# Fitting a Helical Minibinder to a Bacterial Phasin Domain

How does a small protein grip a long, oily surface that is interrupted by polar groups? That is the problem posed by this target, a bacterial phasin domain-containing protein. Its helices present methionines and aromatic rings alongside arginine, asparagine and glutamine. A binder must cover the nonpolar side chains while leaving the polar ones with partners or access to water.

Target sequence: MEIQQITKQMIGFRRMMFNNTCNAFNVIQDNSTSMMNGFLKQFPWITEDARKPLNDSMTFFKHTGNNYQKIVDEGYNYLEKMTDTK

The starting binder has 91 residues and three helices: MEELLEFMRERTYFFLEILRSINNFFSKIFAFIGLSEVRKFFTEKFDALIDVYEEADKMFYDLMEDDDDDDVEEKIEKKYEKQMKALKELQ

All structures and outcomes here are computed predictions, and nothing has been measured. Each mutant is made from the current lead, the best design so far, and is ranked against it. Substitutions always refer to the binder.

## 1. Ala56Met

Ala56, in the binder's second helix, rests against target Met17. With methionine here, the mutant ranks worse.

The longer side chain reaches target Phe13 as well as Met17. However, binder Lys79 loses Phe13, and binder Gln83 loses its hydrogen bond to target Thr21. Methionine probably crowds a space that the third helix also uses, so its added contact comes at its neighbors' expense.

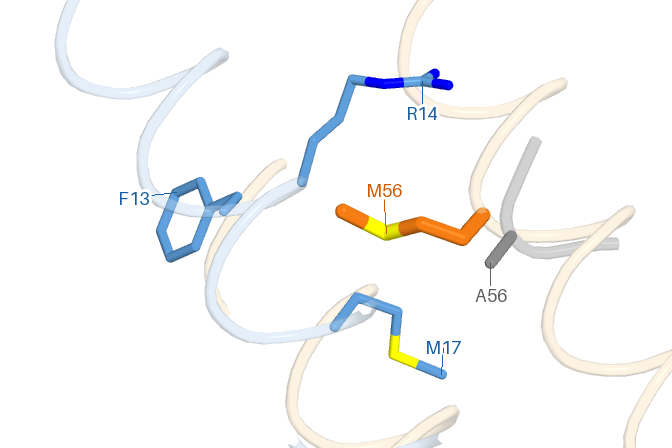
Ala56Met beside target Phe13, Arg14 and Met17, with the old side chain in gray, the new one in orange and target residues in blue. Here and below, any dashes link polar atoms that lie close in one sampled model; only those that persist from model to model count as bonds in the text.

## 2. Phe41Val

Further back along the second helix, Phe41 lies against target Asn31 and Met35. Exchanging it for valine leaves the ranking about the same, and the starting design remains the lead.

Valine keeps Met35 and gives up Asn31, while small gains and losses appear elsewhere. A modest nonpolar contact with the methionine seems to be enough.

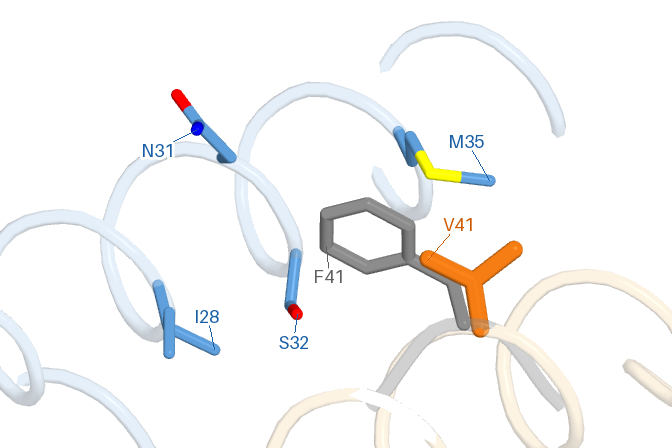
Phe41Val with target Ile28, Asn31, Ser32 and Met35.

## 3. Phe42Tyr

The next residue, Phe42, contacts target Phe25, Ile28 and Ser32. Adding a hydroxyl to its ring gives a mutant that ranks better and becomes the current lead.

Tyrosine stays against Ser32 and forms a hydrogen bond with target Gln29, though it leaves Phe25 and Ile28. Binder Ile22 picks up Phe25, and binder Thr12 gains a hydrogen bond to target Arg14. The likely advantage is that tyrosine suits a boundary between oily and polar surface, offering a ring to one and a hydroxyl to the other.

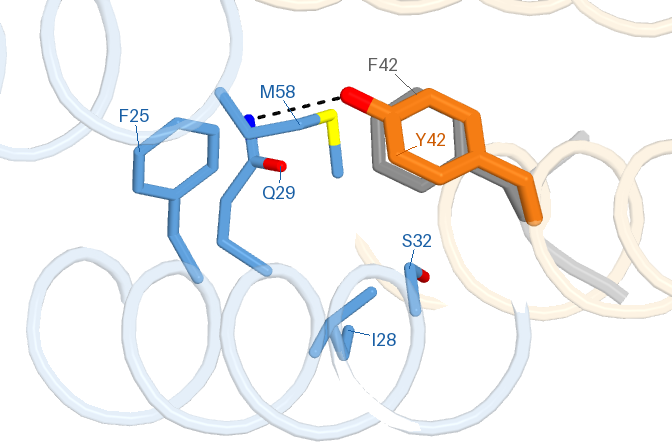
Phe42Tyr among target Phe25, Ile28, Gln29, Ser32 and Met58.

## 4. Asp57Ser

Asp57, in the second helix, forms a salt bridge with target Arg14. The serine mutant ranks worse.

Serine still makes a hydrogen bond to the arginine, and nothing else changes in the contacts. This points to the charge itself: a neutral hydroxyl appears to be a poor replacement for a carboxylate beside a positive side chain.

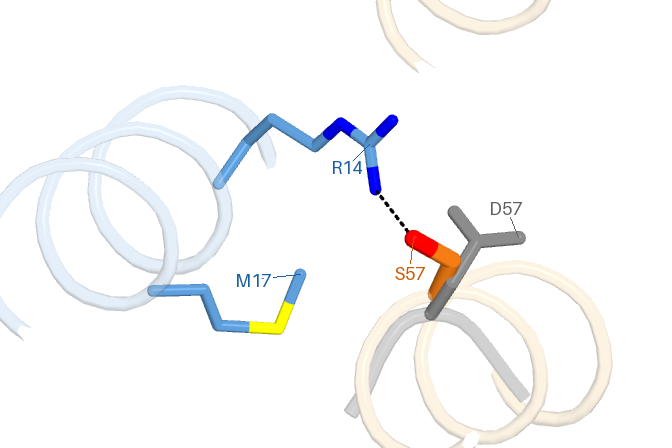
Asp57Ser near target Arg14 and Met17.

## 5. Phe14Arg + Ile29Val

Both positions are in the first helix, where Phe14 leans on target Tyr68 and Ile29 only grazes target Leu54. The pair makes no appreciable difference to the ranking and is not kept.

The new arginine finds no lasting partner, valine remains marginal to Leu54, and binder Glu73 loses its hold on target Gln9. Unless opposing effects cancel, neither original side chain contributes much.

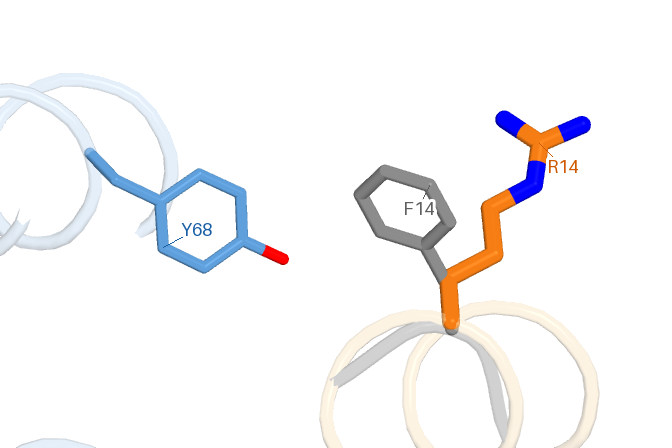
Phe14Arg beside target Tyr68.

## 6. Phe46Met

Phe46 sits one helical turn from binder Tyr42 and touches target Phe25 and Ile28. Methionine ranks better here, and the lead now carries Phe42Tyr + Phe46Met.

The new side chain keeps both partners, and Tyr42 gains contact with Ile28. A flexible, unbranched chain may cover this oily patch while leaving the neighboring ring more room to settle.

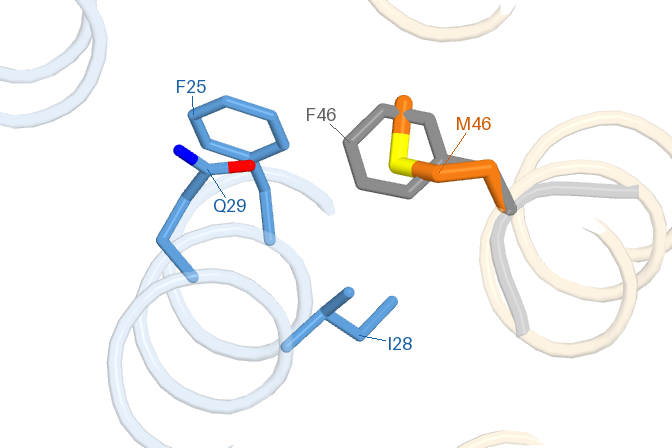
Phe46Met with target Phe25, Ile28 and Gln29.

## 7. Gln83Phe

In the third helix, Gln83 lies along target Met17 and forms hydrogen bonds to its backbone and to target Thr21. With phenylalanine, the design ranks about level with the lead, so glutamine stays.

The ring cannot make those bonds, but it covers Met17 and target Asn20, and binder Tyr80 gains a hydrogen bond to Asn20. These gains plausibly offset the losses.

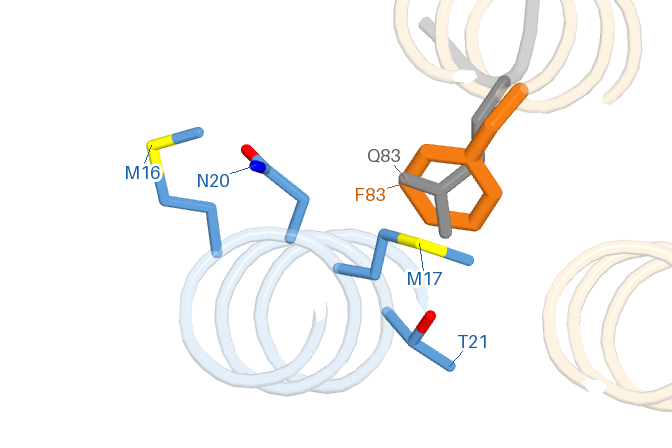
Gln83Phe facing target Met16, Met17, Asn20 and Thr21.

## 8. Arg9Leu + Phe60Gln

Arg9, in the first helix, makes only glancing contact with target Arg14. Phe60, in the second, nestles against target Met10, Phe13 and Arg14. Together, the substitutions rank worse.

Leucine is as peripheral as the residue it replaces. Glutamine keeps the ring's partners and adds hydrogen bonds to Arg14 and the Met10 backbone, but binder Leu63 loses Met10 and binder Lys79 loses Phe13. Putting an amide in a largely oily cluster is the likelier cost, although neither substitution is tested alone.

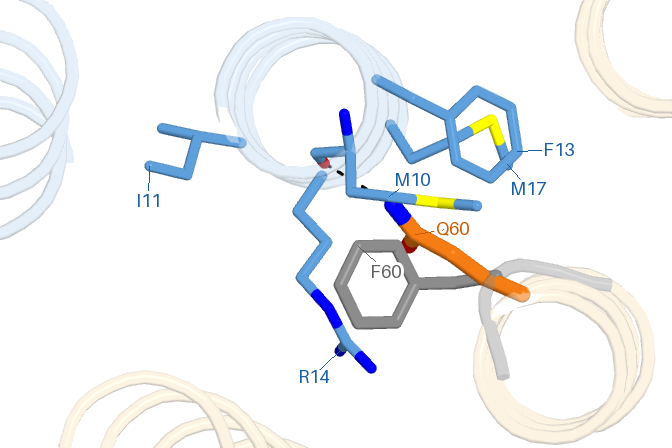
Phe60Gln among target Met10, Ile11, Phe13, Arg14 and Met17.

## 9. Met8Leu + Ala56Ser

Met8, in the first helix, touches target Arg14 and shares a backbone hydrogen bond with it. Ala56 still rests on target Met17. This mutant ranks better, and both substitutions join the current lead.

Leucine and serine preserve those interactions, and the only gain is a hydrogen bond from binder Tyr80 to target Asn20. The contacts say little about the cause, and neither substitution can be credited alone. Serine is small, which fits the earlier suggestion that position 56 has little spare room.

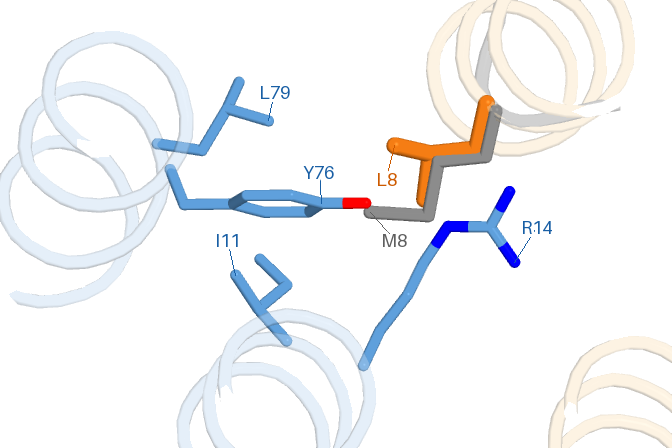
Met8Leu with target Ile11, Arg14, Tyr76 and Leu79.

## 10. Glu37Ala

Near the beginning of the second helix, Glu37 lies against target Phe39. Trimming it to alanine produces a design that ranks worse.

Alanine still touches Phe39, so the contacts do not explain the drop. The longer side chain may cover more of the ring, or its charge may help within the binder.

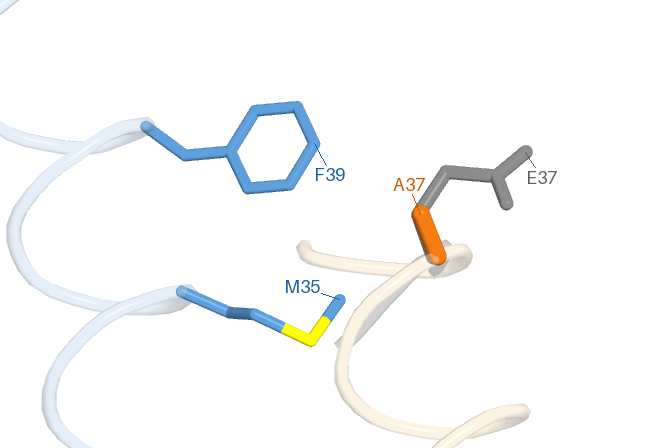
Glu37Ala near target Met35 and Phe39.

## 11. Arg11Gln + Val38Ile

Arg11, in the first helix, has no persistent target partner in the current lead. Val38, in the second, fits among target Met35, Met36 and Phe39. The combination ranks worse.

Glutamine reaches target Phe18 and Val72 and forms a hydrogen bond to target Tyr68. Isoleucine, however, loses Phe39, and binder Phe30 comes away from target Met36 and Met58. The extra methylene may disturb a snug cluster, though the glutamine could share responsibility.

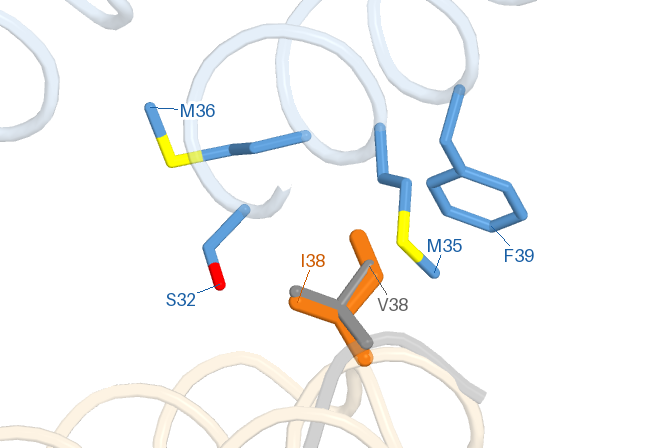
Val38Ile with target Ser32, Met35, Met36 and Phe39.

## 12. Tyr61Leu + Tyr80Lys

Tyr61, in the second helix, just brushes target Arg14. Tyr80, in the third, covers target Phe13 and Met16 and forms a hydrogen bond with target Asn20. Replacing both tyrosines makes the design rank worse.

Leucine has no stable target contact. Lysine keeps Phe13 and Met16 but lacks the bond to Asn20, and binder Met84 also loses Asn20. The Arg14 bond to the backbone of binder Leu8 disappears too. Either substitution could account for the result.

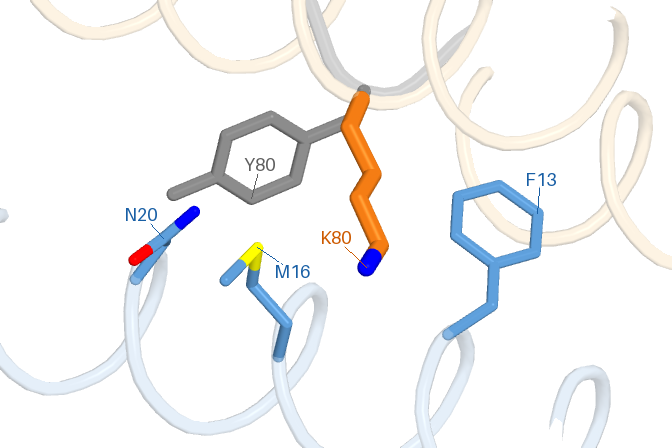
Tyr80Lys beside target Phe13, Met16 and Asn20.

## 13. Tyr61Leu + Lys79Val

Here the substitution at Tyr61, on the fringe of target Arg14, is paired with one at Lys79, whose long side chain runs along target Phe13. This mutant also ranks worse.

Leucine again makes no lasting contact, and valine leaves Phe13 and only skims target Met17. Contacts also shift at the binder's N-terminus, where Met1 and Leu4 lose target Thr7 and Leu79, respectively. Valine's short reach may matter, but the shared Tyr61Leu could explain both this result and the previous one.

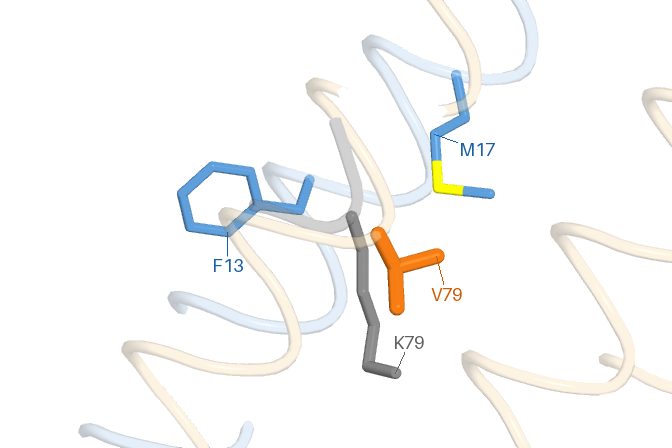
Lys79Val near target Phe13 and Met17.

## 14. Phe14Glu

Binder Phe14, still against target Tyr68, now changes on its own. The ranking is essentially unchanged, and the lead stays as it is.

Glutamate keeps contact with Tyr68 and adds a hydrogen bond to it, while contacts near the binder's N-terminus rearrange. Together with the earlier arginine mutant, this suggests an edge position that tolerates a ring or either charge.

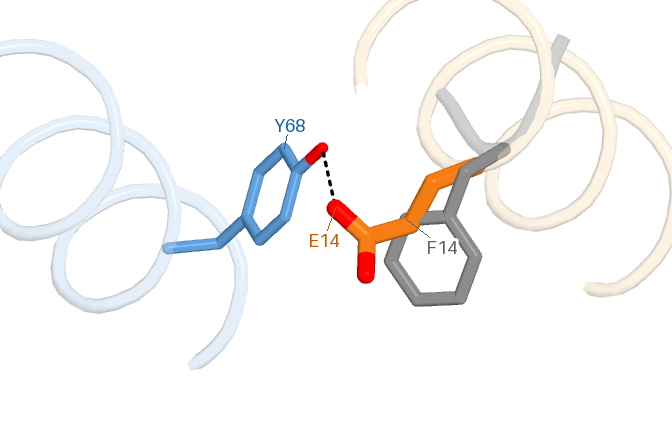
Phe14Glu beside target Tyr68.

## 15. Phe26Val

Phe26, in the first helix, meets target Ser57, Met58 and Phe61. The much smaller valine ranks about the same and is not carried forward.

It gives up Ser57 but keeps both nonpolar partners. Binder Leu19 gains target Phe25, and binder Leu35 takes over target Met36 from binder Val38. Small adjustments nearby seem able to make up for the missing bulk.

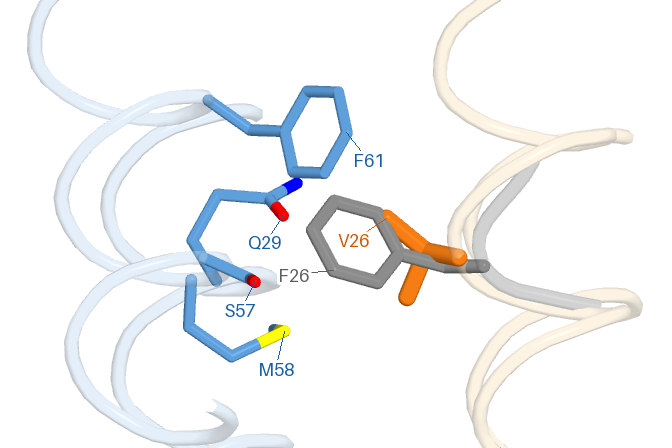
Phe26Val with target Gln29, Ser57, Met58 and Phe61.

## 16. Phe26Trp + Tyr61Phe

This mutant enlarges the ring that faces target Ser57, Met58 and Phe61, and removes the hydroxyl from binder Tyr61, which lightly touches target Arg14. It ranks worse than the current lead.

Tryptophan gains no new partner, and the phenylalanine at 61 has no consistent one. Binder Ile33 loses target Leu54, and binder Leu63 loses target Phe13. Crowding by tryptophan is possible, but cannot be separated here from the loss of the hydroxyl.

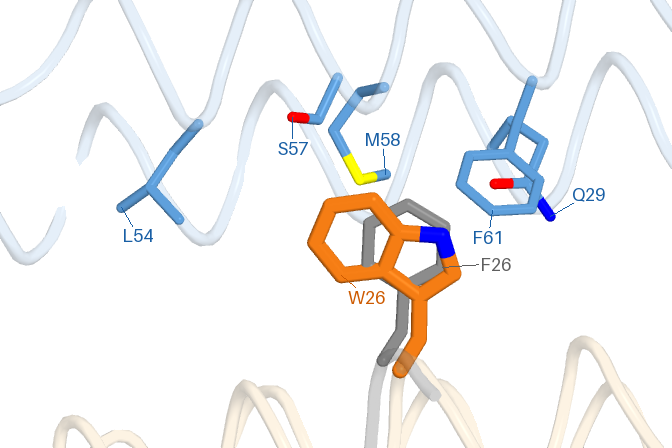
Phe26Trp among target Gln29, Leu54, Ser57, Met58 and Phe61.

## 17. Tyr61Phe

Now the only change is to remove the hydroxyl from Tyr61, at the edge of target Arg14. The result ranks worse.

Phenylalanine grazes Arg14 just as tyrosine does, so the contacts offer no explanation. The hydroxyl may support the binder's own structure or suit a partly exposed position. Every mutant that replaces Tyr61 ranks worse, so its partners in the earlier pairs, Tyr80Lys, Lys79Val and Phe26Trp, are not necessarily harmful themselves.

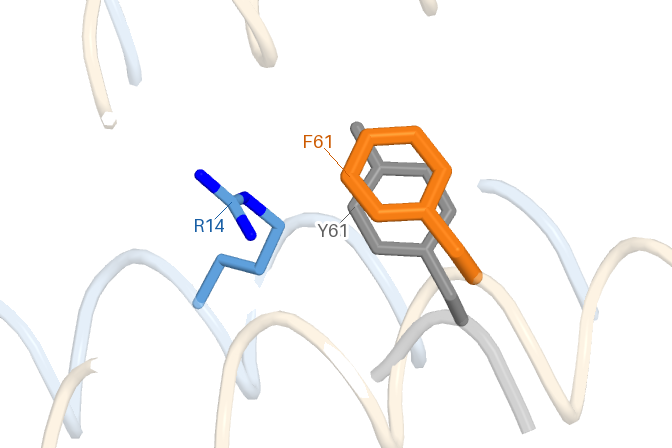
Tyr61Phe near target Arg14.

## The resulting design

The best design is mutant 9, which carries Met8Leu + Phe42Tyr + Phe46Met + Ala56Ser. It ranks far better than the starting design, and its interface is predicted with confidence.

Final sequence: MEELLEFLRERTYFFLEILRSINNFFSKIFAFIGLSEVRKFYTEKMDALIDVYEESDKMFYDLMEDDDDDDVEEKIEKKYEKQMKALKELQ

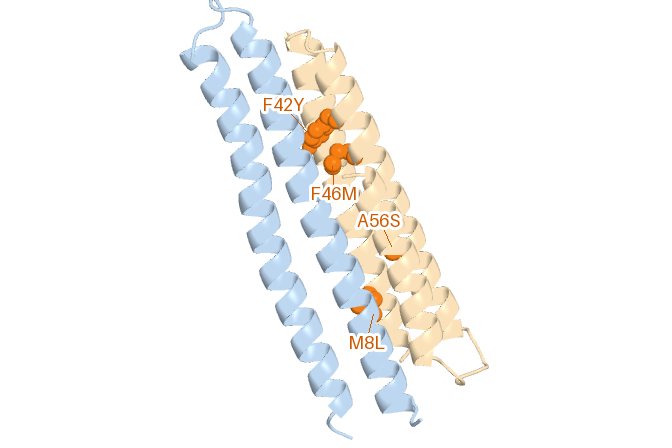
The whole final complex, with the target in pale blue, the binder in pale orange and the side chains that differ from the start as orange spheres.

## What this target wants from a binder

The predictions favor a continuous nonpolar face. Binder Phe15, Ile22, Phe25, Phe26 and Phe30 cover target Phe18, Phe25, Met36, Met58, Phe61 and Tyr68. Binder Val38 meets target Met35, Met36 and Phe39, while binder Phe60, Leu63 and Met64 gather around target Met10. Against target Phe25 and Ile28, a flexible methionine at binder position 46 is preferred to phenylalanine.

They also favor well-placed polar partners: tyrosine at binder position 42 for target Gln29, and a negative charge at 57 for target Arg14. Binder Tyr80 and Gln83 supply hydrogen bonds around target Asn20 and Thr21, although phenylalanine serves about as well at 83. Leucine at 8 and serine at 56 are supported as a pair, and binder positions 14, 26 and 41 allow some latitude.

The changes the predictions discourage are added bulk at 56, removal of the charge at 57, and replacement of Glu37 or Tyr61, despite their modest target contacts. A polar residue at 60 and a larger one at 38 are more tentative warnings, since each appears only in a pair. An added contact or hydrogen bond is worth judging by what the neighboring side chains lose to make room for it.